# Minibinder design against Spirochaetota inorganic pyrophosphatase Ppa

The target is inorganic pyrophosphatase Ppa from a Spirochaetota bacterium.

Target sequence: MEEQIKLLNLLKENDKTAIDKYRNIHFFENHVAFVGTPKKHQYDKSKIILLSDPFSDKKIFYEFSIDAIYLVEELGTISSQDGKNALQIRIWVKKGTVALKYEPFIIE

Starting binder sequence: SVSLYNAKEAVEFAKEVLDEKNLGKYTISQWRQIVRMGSVMLAVFDDDMNDDDKEIIRRFADKAPEVLAEMEKEAEEEQ

Every structure and every effect on binding described here comes from computation, not experiment.

## Round 1: V44M

Predicted engagement of the target by the V44M variant drops sharply. Binder Val44, in helix 3, rests against target Lys59 and Phe61, whereas the methionine variant cannot be placed reliably on the target. A long side chain probably does not fit where compact valine does. The starting design remains the baseline.

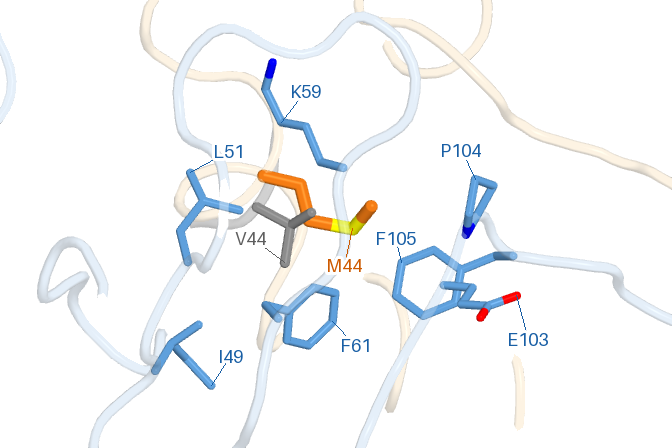
V44M near target Lys59, Phe61 and Phe105, with the old side chain gray, the new one orange and target residues blue. In every panel, a dashed line is a polar contact in that particular model; the text follows the consensus of the predictions, so the two can differ.

## Round 2: S1H + S29K

The computed verdict on S1H + S29K is essentially unchanged binding. At the binder's N-terminus, Ser1 lies against target Glu108, while histidine only grazes target Ile106 and Ile107. Binder position 29, in helix 3, makes no lasting contact as serine or lysine. Both sites seem peripheral, and the edits are not kept.

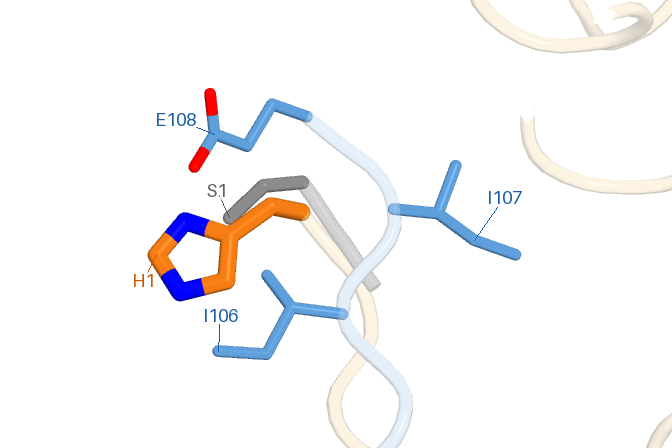
S1H beside target Ile106, Ile107 and Glu108.

## Round 3: L42V + D62S

As a variant of the baseline, L42V + D62S is predicted to be a far weaker binder. Binder Leu42 in helix 3 sits against target Gln42, and binder Asp62 in helix 4 hydrogen-bonds to target Tyr43. With both shortened, no dependable bound arrangement emerges. Either edit could be responsible, and both are dropped.

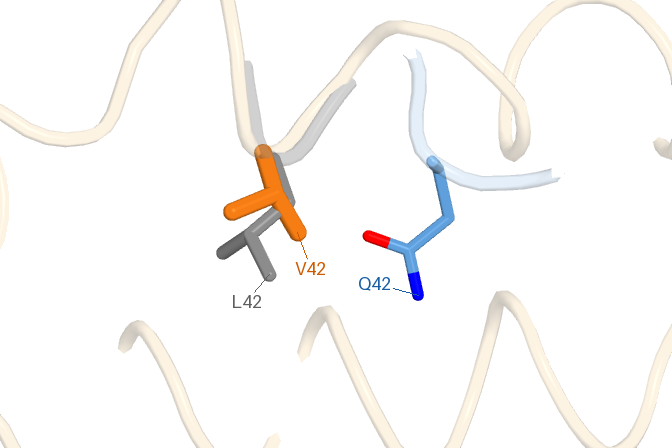
L42V next to target Gln42.

## Round 4: S39G

S39G improves predicted affinity for the target. Binder Ser39, in helix 3, only brushes target His41 and Tyr43. Glycine instead hydrogen-bonds through its backbone to target His41 and the backbone of target Gln42, suggesting that removing the side chain lets this target loop come closer.

Binder Ala43 now meets target Lys39, and binder Ala61 and Pro65 gain contacts with target Tyr43. Binder Asp48 is no longer close to the like-charged target Asp57. These gains apparently outweigh losing binder Arg36's salt bridge to target Glu63 and binder Val40's contact with target His41. S39G enters the baseline.

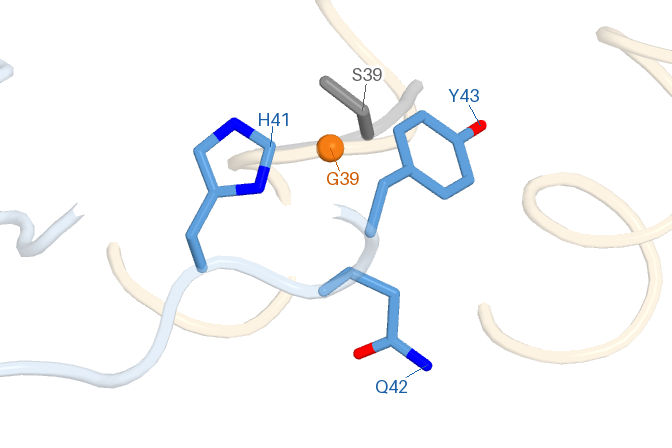
S39G with target His41, Gln42 and Tyr43.

## Round 5: V40L

Modelled binding affinity following V40L turns out lower. Binder Val40, in helix 3, sits on a hydrophobic patch of target Ile49, Phe61 and Phe105. Leucine keeps these contacts and reaches target His41, while binder Arg36 gains a hydrogen bond to target Tyr102. Despite the additions, the larger side chain may crowd a site that valine already fills. Valine stays.

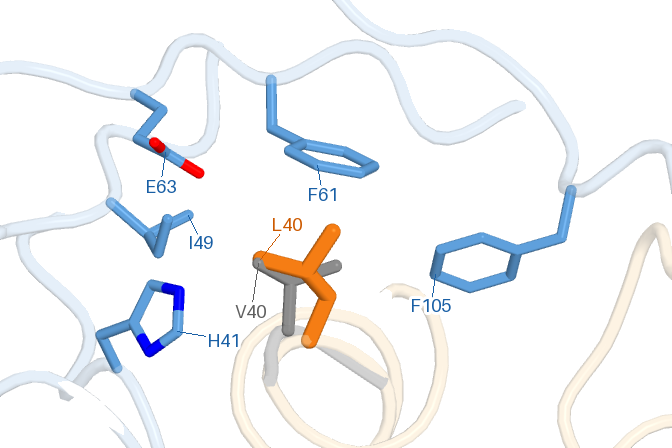
V40L among target His41, Ile49, Phe61 and Phe105.

## Round 6: V2S

Engagement of the target by the V2S variant is predicted to weaken. Val2, in the binder's strand, pairs backbone to backbone with target Ile107 and leans on its side chain. Serine merely skims target Phe105 and Ile106.

The backbone bond from binder Leu4 to target Phe105 also goes, as do the contacts of binder Gln30 and Gln33 with target Glu108, though some new packing appears elsewhere. Valine's hydrophobicity and preference for strands probably hold the pairing together. The edit is discarded.

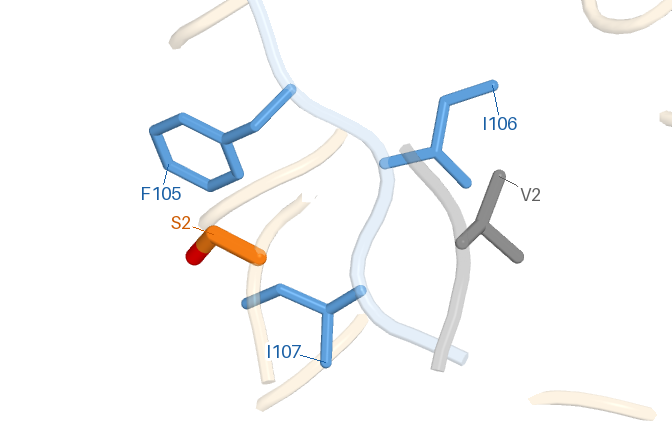
V2S near target Phe105, Ile106 and Ile107, with the old binder superimposed on the new pose.

## Round 7: Q30E

For Q30E, the predicted verdict is about the same binding. Binder Gln30, in helix 3, touches target Ile107 and Glu108, and glutamate retains only the Ile107 contact. Charge repulsion could explain the separation from Glu108, but it seems to cost little. The baseline keeps glutamine.

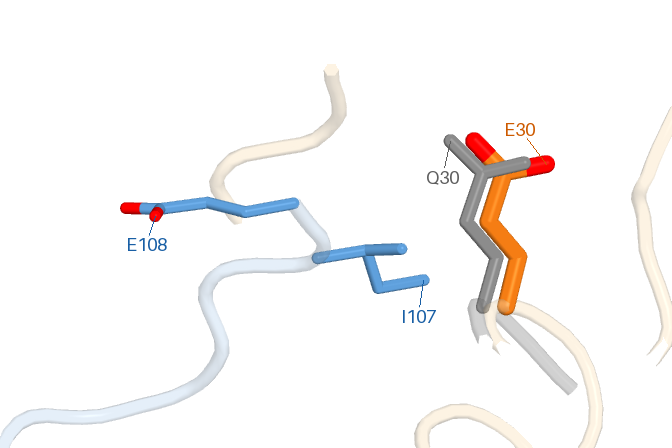
Q30E alongside target Ile107 and Glu108.

## Round 8: V40E + A43V

Relative to the baseline, V40E + A43V is expected to bind much more weakly. The variant has no reliable bound pose. Glutamate puts a charge where binder Val40 meets the hydrophobic patch, and valine adds bulk where binder Ala43 fits against target Lys39 and Ile49. Both are plausible liabilities that this round cannot separate. Neither is kept.

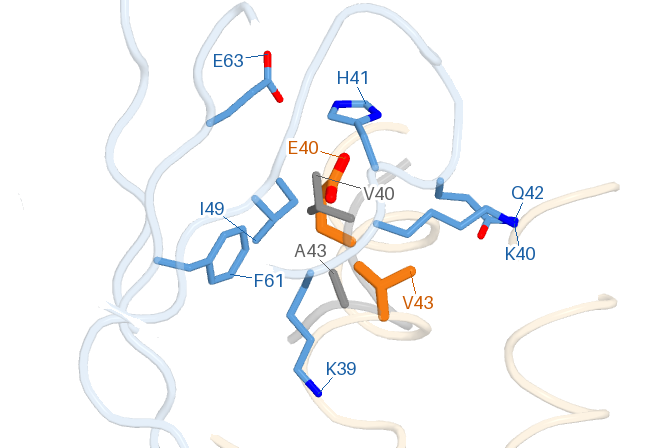
V40E + A43V with target Lys39, His41, Ile49 and Phe61.

## Round 9: V40I

V40I weakens computed affinity for the target. Isoleucine preserves binder Val40's contacts with target Ile49, Phe61 and Phe105, and adds target His41 and Tyr102. Since it shares valine's β-branching, the likelier problem is extra volume, as with leucine. The baseline stands.

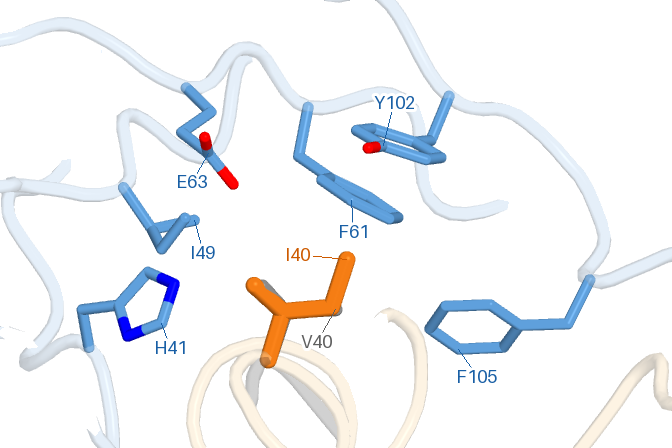
V40I surrounded by target His41, Ile49, Phe61, Tyr102 and Phe105.

## Round 10: F13Y

Predicted affinity following F13Y is much lower. Binder Phe13, in helix 1, presses on target Ile107, but tyrosine has no consistent target contact. Binder Val2 loses its hold on Ile107, and binder Leu4 its backbone bond to target Phe105. The added hydroxyl may be hard to accommodate in this nonpolar cluster, unsettling the strand pairing. Phenylalanine is retained.

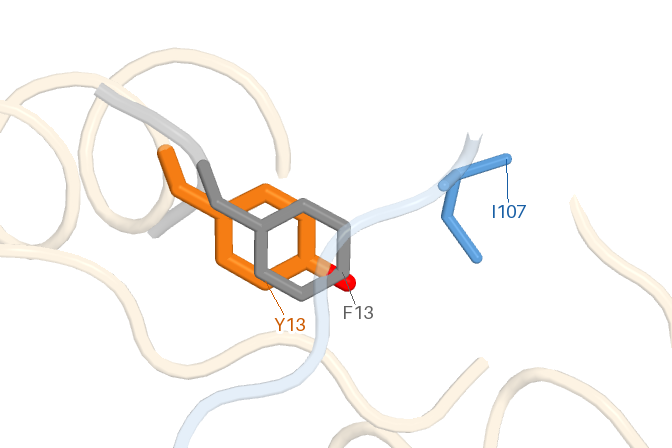
F13Y near target Ile107.

## Round 11: S1T

Modelled engagement of the target by the S1T variant stays roughly level. In the current baseline, binder Ser1 only lightly touches target Ile107 and Glu108. Threonine does the same and brushes target Ile106 too. As in round 2, this terminal side chain appears to matter little, and serine stays.

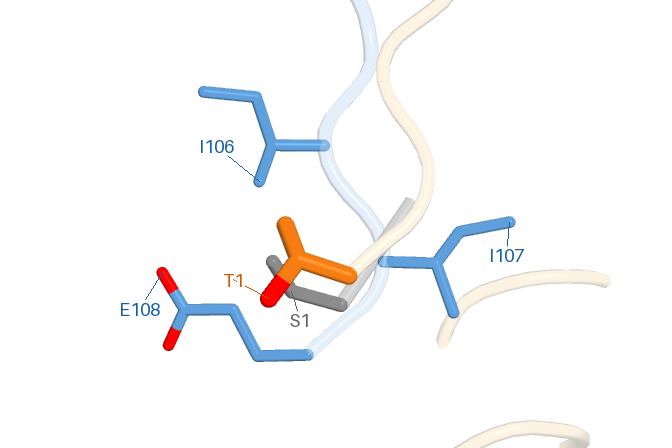
S1T beside target Ile106, Ile107 and Glu108.

## Round 12: L4I

The computed verdict on L4I is improved binding. At binder position 4, both residues pair with the backbone of target Phe105 and lie against its side chain, so the contacts do not explain the gain. β-branched isoleucine favors strands and may steady the existing pairing. L4I joins S39G in the baseline.

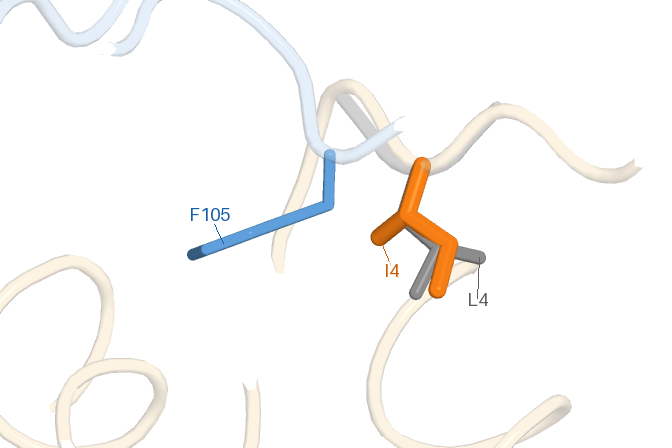
L4I against target Phe105.

## Round 13: V40L

As a variant of the baseline that now includes Ile4, V40L is predicted to be a far weaker binder. Leucine again covers the hydrophobic patch, also reaching target His41 and Tyr102. Binder Leu42 gains contact with target Gln42, but binder Ala43 leaves target Lys39. This fits the idea that extra bulk at position 40 shifts helix 3. Valine is kept.

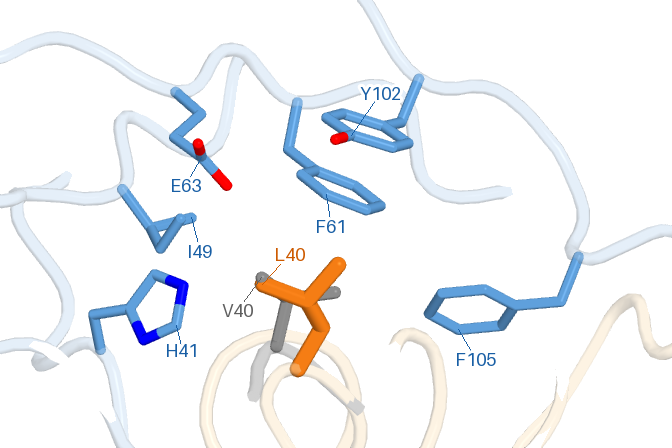
V40L with target His41, Ile49, Phe61, Tyr102 and Phe105.

## Round 14: R36E + G38V

R36E + G38V leaves expected affinity about where it is. In binder helix 3, Arg36 hardly reaches target Tyr102, whereas glutamate forms a salt bridge with target Lys101. Binder Val38 settles against target Tyr43, which glycine only grazes.

Binder Val44 gains contact with target Phe105 as binder Met41 loses it, and binder Ala61 meets target Gln42. The new contacts bring no net benefit, possibly because the edits offset each other. Neither is carried forward.

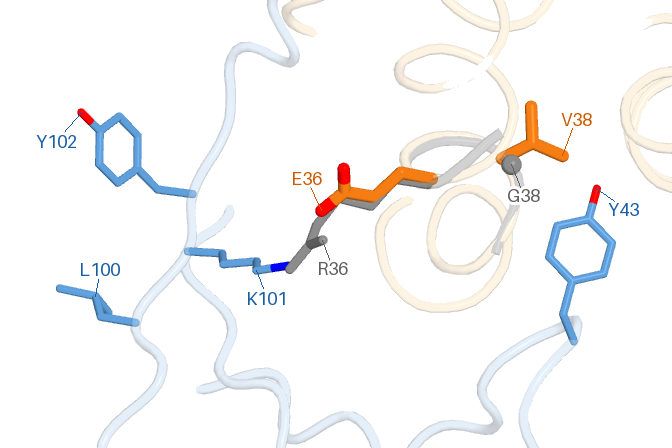
R36E + G38V near target Tyr43, Lys101 and Tyr102.

## Round 15: V35A

Computed affinity following V35A falls steeply. Binder Val35, in helix 3, has only a marginal contact with target Tyr43, and alanine has no stable one.

The larger changes are indirect. Binder Gly39 loses its backbone bond to target Gln42, binder Val40 slips from target Ile49 toward His41, and binder Ala43 leaves target Lys39, although binder Leu42 now touches target Gln42. Val35 may support the fold or the seating of the helix, and it stays.

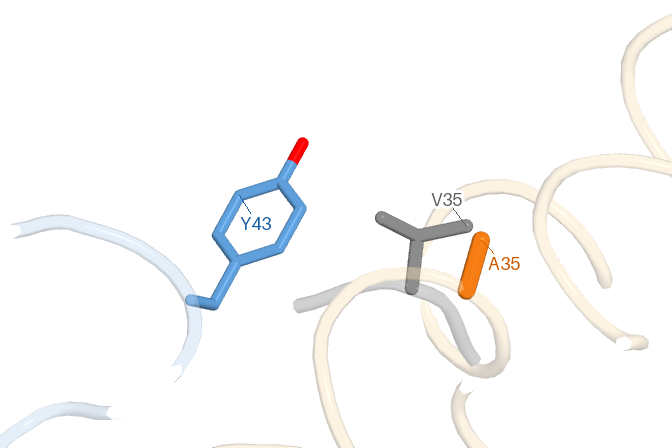
V35A next to target Tyr43.

## Round 16: V2I

Predicted engagement of the target by the V2I variant declines. At binder position 2, isoleucine keeps the backbone bond to target Ile107 but loses valine's packing against it. Binder Val44 gains contact with target Phe105, apparently without compensating. Taken with V2S, this suggests that the site needs valine's shape as well as its hydrophobicity. The edit is dropped.

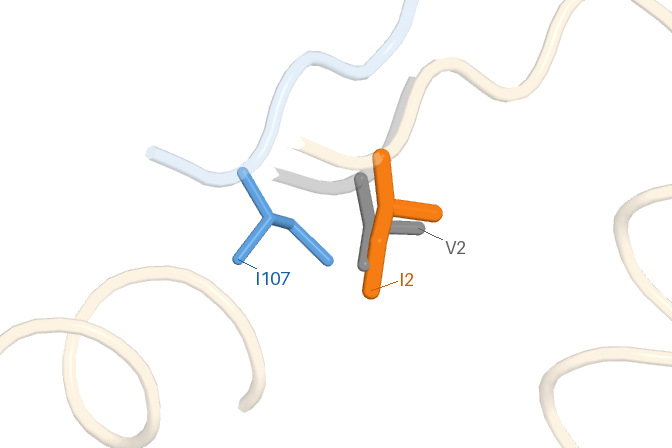
V2I beside target Ile107.

## Round 17: M37G + D47E

The modelled verdict on M37G + D47E is stronger binding. Both sites lie in binder helix 3. Met37 rests on target Phe105 and Ile107, while glycine barely reaches Phe105, which binder Val44 now contacts.

Binder Glu47 preserves aspartate's salt bridge to target Lys39 and backbone hydrogen bond to target Lys84. It adds a hydrogen bond to target Gln4 and packing on target Phe55. Glutamate's longer reach is a plausible source of the gain, but neither edit is tested alone. Both enter the baseline.

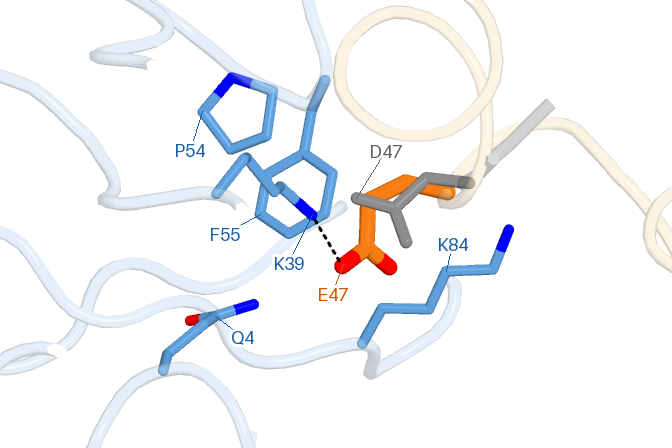
D47E with target Gln4, Lys39, Phe55 and Lys84.

## Final design

The best design combines L4I + M37G + S39G + D47E. It is predicted to bind far better than the starting design, and its interface is modelled with confidence.

Final binder sequence: SVSIYNAKEAVEFAKEVLDEKNLGKYTISQWRQIVRGGGVMLAVFDEDMNDDDKEIIRRFADKAPEVLAEMEKEAEEEQ

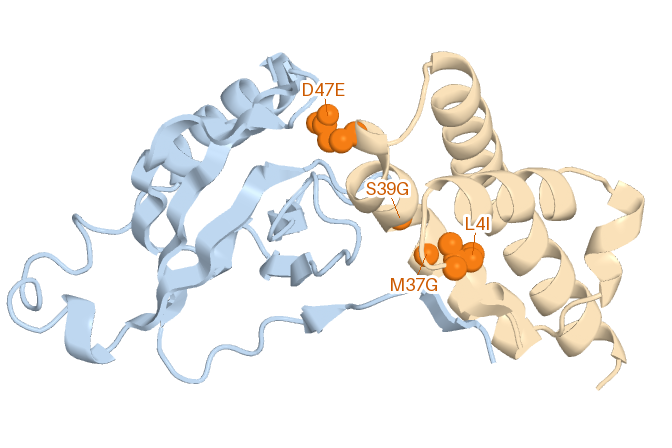
The final complex, with the target pale blue, the binder pale orange and side chains that differ from the start as orange spheres.

## What this target wants from a binder

The predictions favor a short binder strand paired with target Phe105 and Ile107, with valine at binder position 2 and isoleucine at 4. Binder Phe13 and Ile34 add nonpolar packing around target Ile107.

Along binder helix 3, they favor compact side chains: Gly39 against the target loop at Gln42, Val40 on target Ile49, Phe61 and Phe105, and Ala43 and Val44 nearby. Binder Val35 is worth preserving despite its slight direct contact.

Acidic residues suit the target's lysines in these models, with binder Asp46 and Glu47 meeting target Lys39, and binder Asp48 meeting target Lys59. Glu47 is supported only in combination with Gly37. Binder Ala61 and Pro65 cover target Tyr43, while the edits tried at binder positions 1, 29, 30, 36 and 38 make little predicted difference.

The predictions argue against extra bulk at binder positions 40 and 44, serine or isoleucine at 2, tyrosine at 13 and alanine at 35, as well as the pairs L42V + D62S and V40E + A43V. At position 40 especially, they favor a close fit over additional contacts.